Student: The target is the bacterial flagellar secretion chaperone FliS: MGEMIWHHLPLFLARGTAMVDILDAYKETAITTMDRGKLVVMLYEGAIRFLRMAMEQIDAKDYIAKGRYIGRAQDIIWELNSVLNMELGGQIAQNLRSLYLYMNRRLNQANIKADKQIIQEVISLLEILHQGWKAIAE

The starting minibinder is: MTEEERRERRNRLLRKYVRGKDPGANVDGDPDDLDYPQLDDPEDRAEFLAAVDRALEENPDASDRELMIAFGSIDAMAVARAARRRR

Predicted complex (target, then binder):
Amino acid sequence: MGEMIWHHLPLFLARGTAMVDILDAYKETAITTMDRGKLVVMLYEGAIRFLRMAMEQIDAKDYIAKGRYIGRAQDIIWELNSVLNMELGGQIAQNLRSLYLYMNRRLNQANIKADKQIIQEVISLLEILHQGWKAIAE
Amino acid sequence: MTEEERRERRNRLLRKYVRGKDPGANVDGDPDDLDYPQLDDPEDRAEFLAAVDRALEENPDASDRELMIAFGSIDAMAVARAARRRR
Repeated sequence: MGEMIWHHLPLFLARGTAMVDILDAYKETAITTMDRGKLVVMLYEGAIRFLRMAMEQIDAKDYIAKGRYIGRAQDIIWELNSVLNMELGGQIAQNLRSLYLYMNRRLNQANIKADKQIIQEVISLLEILHQGWKAIAE
Repeated sequence: MTEEERRERRNRLLRKYVRGKDPGANVDGDPDDLDYPQLDDPEDRAEFLAAVDRALEENPDASDRELMIAFGSIDAMAVARAARRRR
């Protein structure tokens, strides 16, 4: 499901968005066999940035833009779930998969309720994981 | 790997994990007593440490890199559980 979405990314590109740039850079780097830890760090940073933008759009009462930013963050979390099946041993990957599924369920609720506190909860979890991956990549 | 070797590896990795999150942290003490940010409740800390011990036990062939990723996931899961209890 998520891999099919990324294979068709050029057909669904949102023009001039930072999310498109991050995903394009990630896919090109993965094809050229780069340091995958750094690629995962880029994905975490992109997801966090889109969620912070969604919180700004809630403040601005632009609920259409808020939903777009939440959706873009969820696309990145879905990509993280796909990548981790290829990087890690089974139990560690299963734990991370459970976290990503939880995050996406919470973000569905945040979107329905326009709830910044739920968005901040997911940001906090992403930051914990981001720090771990960033330390490894450096 | 003997139990002593696993404990020494566990303690070394926990100090590294705490230092990675807070470069100024004092990690010279017993790893069970270190300050784990966002795990202020002693029961949450105990659950985190027990899960760390299980991860080492269940993954004897995992690299230090893989275990550090596991510690991050265990930490995030503990924080998520604590948040759910408050709801």

Tutor: Every structure and binding effect we discuss is a computational prediction, not a measurement.

Student: Would Asp75Ile+Ala76Leu leave the binder binding FliS any differently from its parent, the starting design?

Tutor: Yes, far more weakly in the prediction. In the parent's helix 3, Asp75 rests against the target's Ile128, and Ala76 nestles among its Leu99, Ile128 and Leu129. The candidate cannot be placed reliably on FliS. Leucine may overfill the space alanine occupies, though either substitution could be responsible. The parent stays unless a candidate beats it.

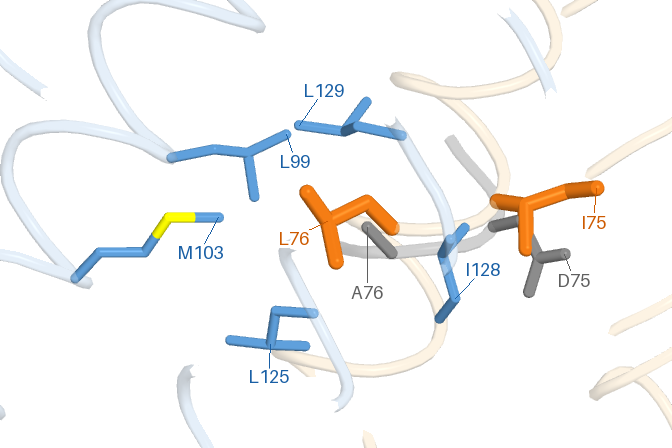
Asp75Ile+Ala76Leu, with old side chains in gray, new ones in orange, and target residues, including Leu99, Ile128 and Leu129, in blue. In every panel, a dashed line is a polar contact in that particular model; the discussion ignores those that don't recur across predictions.

Student: Does Ile69Leu+Val79Ile reduce the binder's affinity?

Tutor: Yes, predicted affinity falls. Both sit in helix 3. Leu69 keeps isoleucine's partners, the target's Leu88, Trp133 and Ile136. Ile79 still meets target Leu125 but loses Ile128, as does the binder's Ala76. Since the chemistry stays hydrophobic, shape is the likelier problem.

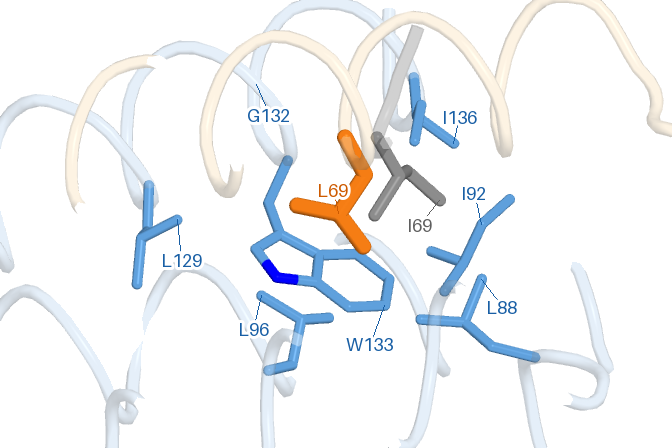
Ile69Leu among target residues including Leu88, Trp133 and Ile136.

Student: Would the Arg84Trp candidate bind less well than the parent?

Tutor: Yes, it is expected to bind less well. Arg84, late in helix 3, lies against the target's Tyr102. Tryptophan could in principle stack on that ring, but it finds no lasting contact, and the binder's Ala80 loses Tyr102 too.

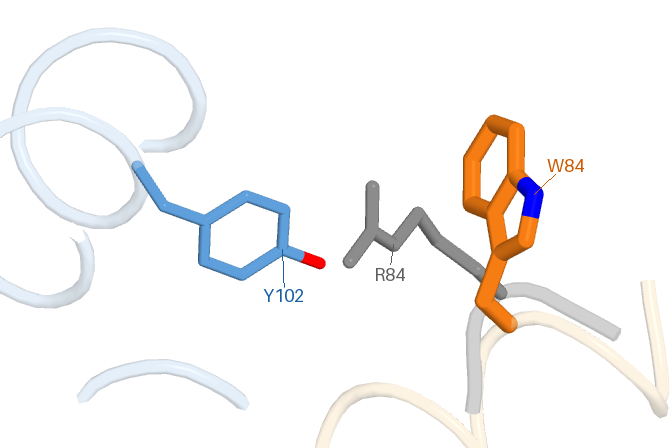
Arg84Trp with the target's Tyr102.

Student: Would Glu66Leu make any difference to binding?

Tutor: Yes, modelled binding is weaker. Glu66, in helix 3, only grazes the target's Glu87, Leu88, Gly89 and Ile92, whereas leucine settles against Leu88 and Ile92. That looks like a good hydrophobic match, so the contacts don't explain the loss.

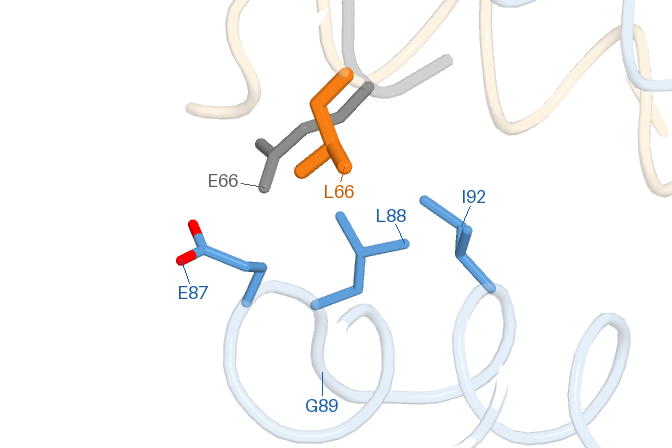
Glu66Leu with the target's Glu87, Leu88, Gly89 and Ile92.

Student: Does Arg65Leu+Val79Leu lower affinity?

Tutor: Yes, computed affinity drops sharply. In the parent's helix 3, Arg65 leans on the target's Ile136, and Val79 on its Leu125 and Ile128. No dependable complex emerges for the candidate. Leucine may lack arginine's reach or fit poorly in valine's place, but the two effects can't be separated.

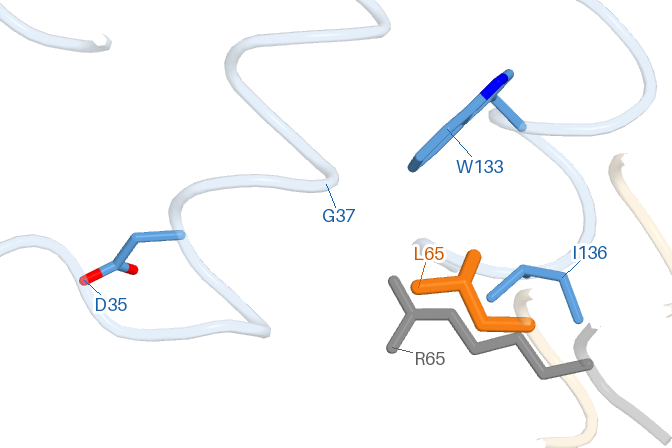
Arg65Leu with target residues including Trp133 and Ile136.

Student: Would Tyr17Leu+Ser73Ala bind less well than the parent?

Tutor: Yes, less well, by prediction. Tyr17 in helix 1 brushes the target's Ile128, while Leu17 has no steady partner. In helix 3, Ala73 touches target Leu96 just as serine does. Losing serine's hydroxyl might matter, but the contacts show no clear cause.

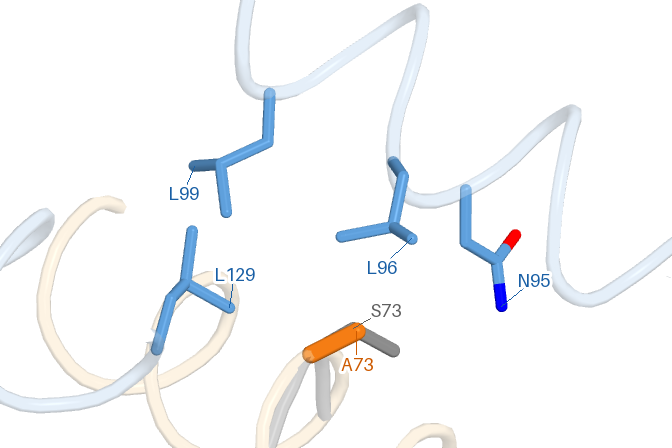
Ser73Ala with the target's Asn95, Leu96, Leu99 and Leu129.

Student: Would Tyr17Phe+Gln38Val bind any differently?

Tutor: Yes, it is predicted to bind more weakly. The binder's Tyr17 and its loop residue Gln38 both skim the target's Ile128, and neither replacement holds a contact despite being more hydrophobic. Farther off, the binder's Ala80 parts from target Tyr102, which may contribute.

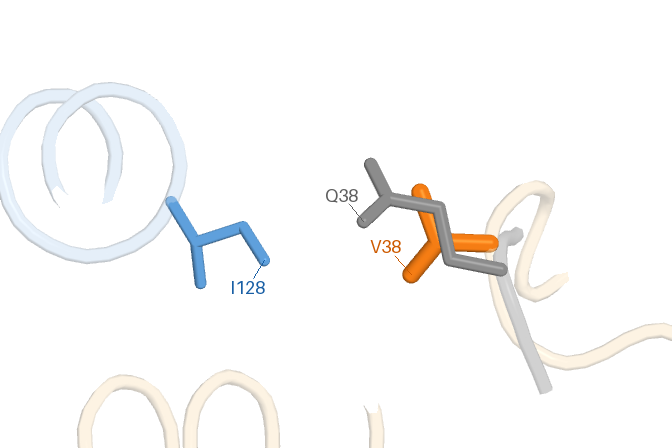
Gln38Val with the target's Ile128.

Student: Does Glu58Asp+Arg87Ala reduce affinity?

Tutor: Yes, it reduces the expected affinity. Arg87, the binder's last residue, hydrogen-bonds to the target's Tyr102 and forms a salt bridge with its Glu121, while lying against its like-charged Arg106. Alanine keeps none of this. Asp58, in helix 2, gives up only a faint touch on target Gln91, so losing the arginine is the more plausible cause, though it isn't isolated.

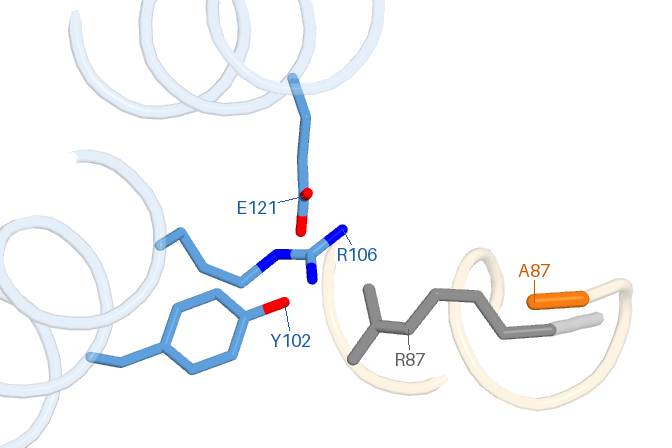
Arg87Ala with the target's Tyr102, Arg106 and Glu121.

Student: Would the Ile69Met candidate bind less well?

Tutor: Yes, it is modelled as the weaker binder. Methionine meets the same target residues, Leu88, Trp133 and Ile136, so the contacts alone give no reason. Together with the Ile69Leu candidate, it suggests this patch prefers isoleucine's stiffer, beta-branched shape.

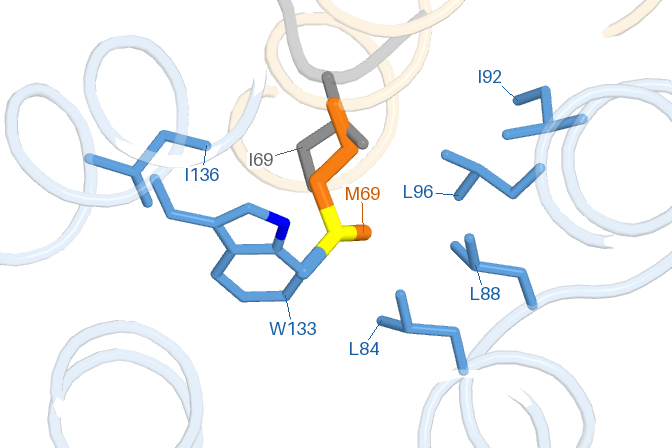
Ile69Met among target residues including Leu88, Trp133 and Ile136.

Student: Would Ala80Tyr+Arg87Lys change how the binder binds?

Tutor: Yes, predicted binding is much weaker. In the parent, Ala80 of helix 3 sits against the target's Tyr102 and Leu125, and Arg87 makes polar links to its Tyr102 and Glu121. The candidate's placement is too uncertain to read. A rigid ring may not fit at position 80, or lysine may not reproduce arginine's bonding geometry.

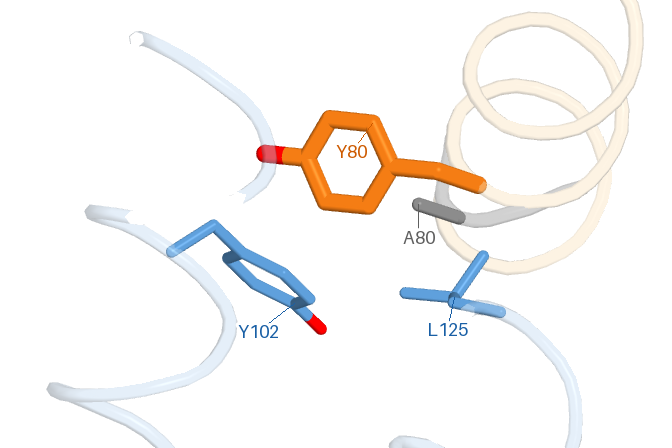
Ala80Tyr with the target's Tyr102 and Leu125.

Student: Does Ala70Phe+Ala76Asn cost affinity?

Tutor: Yes, the computed loss is large. Both alanines face FliS from helix 3, Ala70 toward the target's Ile92 and Ala76 toward its Leu99, Ile128 and Leu129. The candidate has no convincing bound arrangement. Phenylalanine adds bulk, and asparagine brings a larger, polar group into a greasy site, so either could disrupt the fit.

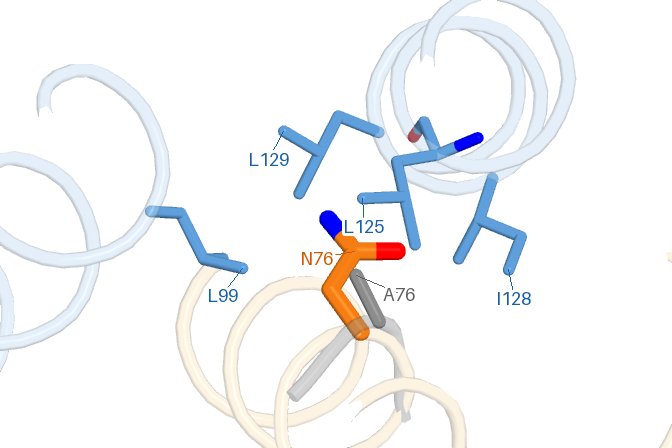
Ala76Asn, laid onto the parent's pose, with the target's Leu99, Leu125, Ile128 and Leu129.

Student: Would Glu66Leu+Arg84Gln bind less well than the parent?

Tutor: Yes, less well, according to the prediction. Leu66 again gains the target's Leu88 and Ile92, and Gln84 keeps arginine's contact with target Tyr102. Glu66Leu is unfavorable alone, so it may account for this result too.

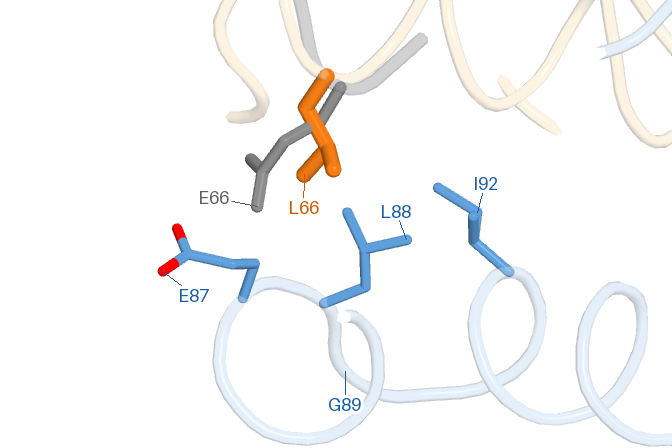
Glu66Leu beside the target's Glu87, Leu88, Gly89 and Ile92.

Student: Would Tyr17Leu+Arg84Gln bind any differently from the parent?

Tutor: Yes, it is predicted to bind more strongly, and it becomes the parent. Leu17 gives up tyrosine's light touch on target Ile128, while Gln84 stays against target Tyr102. The binder's Lys16 now meets the target's Ala135 and hydrogen-bonds to its backbone, perhaps because helix 1 settles differently. Each substitution also appears in a losing pair, and neither is tested alone, so the credit stays with the combination.

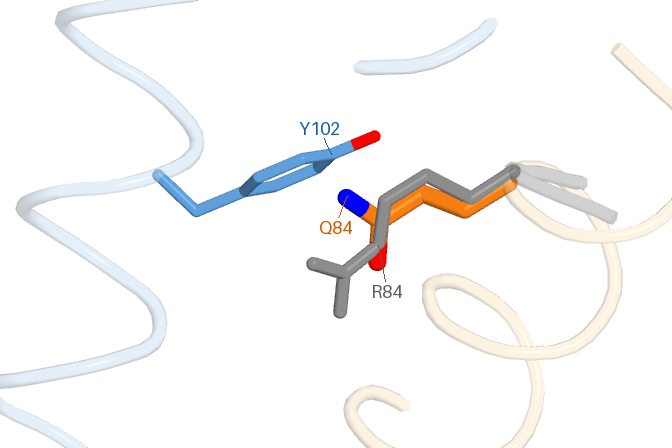
Arg84Gln with the target's Tyr102.

Student: Does Ile69Arg+Ala80Glu reduce this new parent's affinity?

Tutor: Yes, modelled affinity falls steeply. In the parent, Ile69 contacts the target's Trp133, and Ala80 its Tyr102 and Leu125. The candidate sits differently on FliS, with Arg69 just reaching target Asn111 and Glu80 lacking a stable partner. Burying charges against a hydrophobic surface is costly, which probably explains the move.

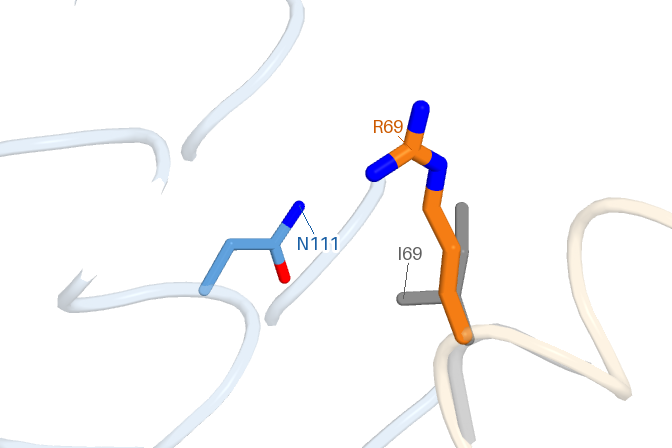
Ile69Arg with the target's Asn111, the parent laid onto the candidate's pose.

Student: Would Gly20Gln+Ala83Ile bind less well?

Tutor: Yes, far less well in the prediction. Gly20 in helix 1 lies at the edge of contact with the target's Gln131, as Ala83 in helix 3 does with its Glu121. The candidate yields no trustworthy complex. Light contact need not mean spare room, and either larger side chain might crowd its surroundings.

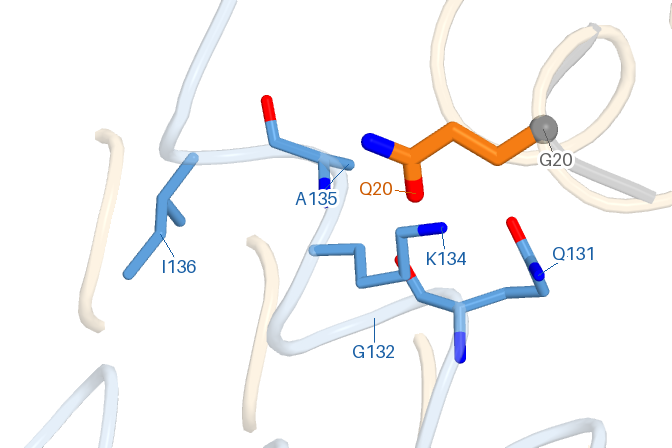
Gly20Gln, laid onto the parent's pose, with target residues including Gln131, Gly132 and Ala135.

Student: Would Lys21Leu+Ala80Met alter binding?

Tutor: Yes, computed binding is stronger, and both substitutions join the parent. In helix 1, Lys21 hardly reaches the target's Ile128 and Gln131, whereas Leu21 packs against both. Met80 keeps target Tyr102 and trades Leu125 for Leu99. Being flexible and uncharged, methionine may fit where tyrosine and glutamate might not, though the gain could come from either substitution.

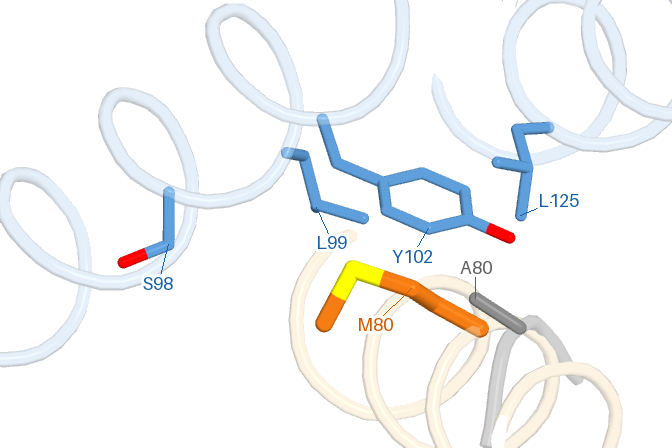
Ala80Met with the target's Ser98, Leu99, Tyr102 and Leu125.

Student: Does Ser73Leu+Met77His lower affinity?

Tutor: Yes, it greatly lowers the predicted affinity. In this parent's helix 3, Ser73 hydrogen-bonds to the target's Asn95 and touches its Leu96, while Met77 lies across its Asn95, Ser98 and Leu99. Where the candidate would sit is unresolved. Leucine cannot make serine's side-chain hydrogen bond, and histidine is stiffer and more polar than methionine, so both are suspects.

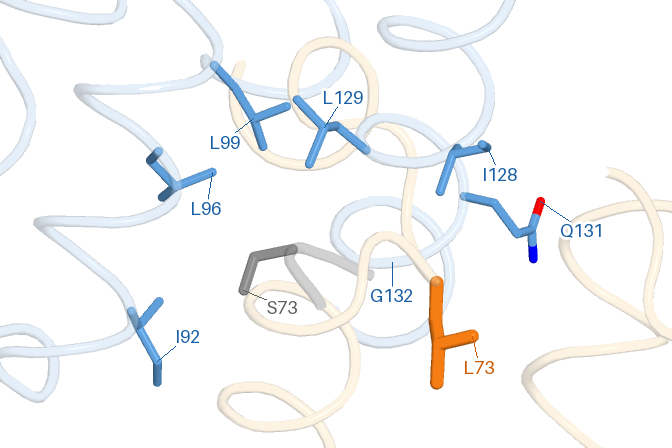
Ser73Leu, laid onto the parent's pose, with target residues including Leu96, Leu99 and Leu129.

Student: Would the Gly20Met candidate bind less well than the parent?

Tutor: Yes, it is expected to bind much less well. Glycine's glancing contact with target Gln131 disappears, methionine finds no steady replacement, and the binder shifts. This single substitution, consistent with the Gly20Gln candidate, suggests that a long side chain here keeps helix 1 from seating against FliS.

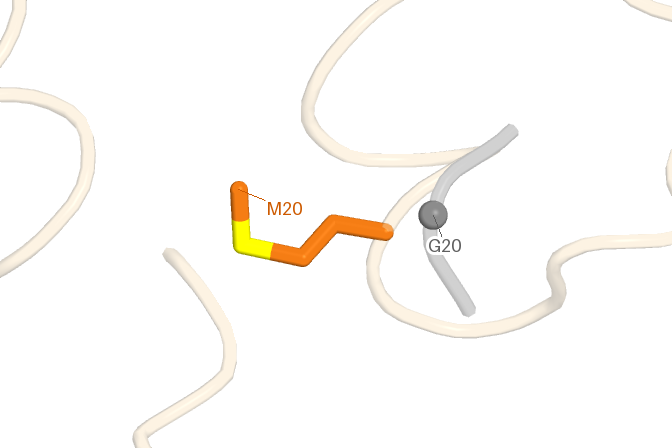
Gly20Met, the parent laid onto the candidate's pose, with no target residue near enough to draw.

Student: Would Asp75Trp leave the binder binding any differently?

Tutor: Yes, more strongly in the prediction, so it is kept. Both side chains contact the target's Ile128, but a broad aromatic ring probably suits that hydrophobic residue better than a carboxylate. Meanwhile the binder's Leu21 gains target Glu127, and Val79 lets go of target Ile128. Since position 75 accepts bulk, Ala76Leu looks the likelier problem in the first candidate.

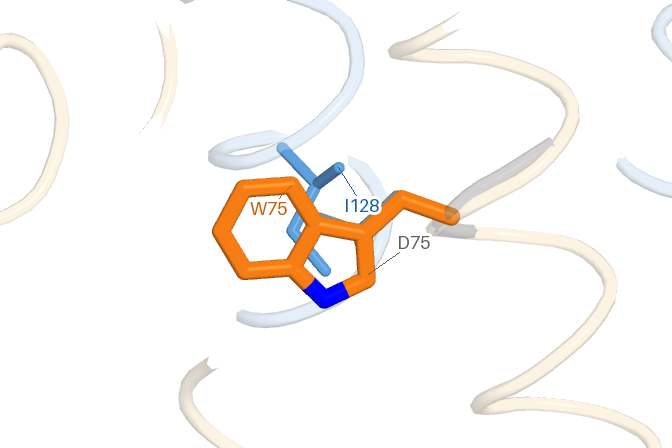
Asp75Trp with the target's Ile128.

Student: Which design is best overall?

Tutor: The one carrying Tyr17Leu+Lys21Leu+Asp75Trp+Ala80Met+Arg84Gln. It is predicted to bind far better than the starting design, with a confidently modelled interface.

Its sequence is: MTEEERRERRNRLLRKLVRGLDPGANVDGDPDDLDYPQLDDPEDRAEFLAAVDRALEENPDASDRELMIAFGSIWAMAVMRAAQRRR

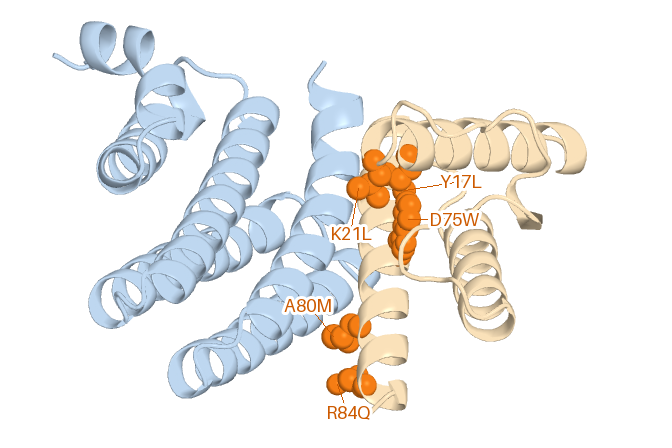
The final complex, with FliS in pale blue, the binder in pale orange, and side chains that differ from the start as orange spheres.

Student: So what does FliS want from a binder?

Tutor: The predictions favor a largely hydrophobic face on helix 3, with small residues at its center. Ala70 meets the target's Ile92, Ala76 fits among its Leu99, Ile128 and Leu129, and Ser73 hydrogen-bonds to its Asn95. At one end, Ile69 covers target Leu88, Trp133 and Ile136, with Arg65 and Met68 also on Ile136. Farther along, Trp75 lies on target Ile128 and Val79 on Leu125, flexible Met77 and Met80 share target Leu99, and Met80 and neutral Gln84 meet target Tyr102.

They also favor a supporting edge from helix 1, with Lys16 against target Ala135, Leu21 across target Glu127, Ile128 and Gln131, and glycine at position 20. In the final design, Leu17 touches target Gln131 and Gly20 makes a backbone hydrogen bond to it.

They disfavor a long side chain at binder position 20, leucine at 66, methionine at 69 and tryptophan at 84. Paired substitutions argue more tentatively against bulk at 70, 73 and 76, larger residues at 79, and charge at 69 or 80. Both candidates replacing Arg87 lose ground, though its polar links are absent from the final design, so its role is uncertain. Added hydrophobicity seems to help only where the side chain's shape suits the site.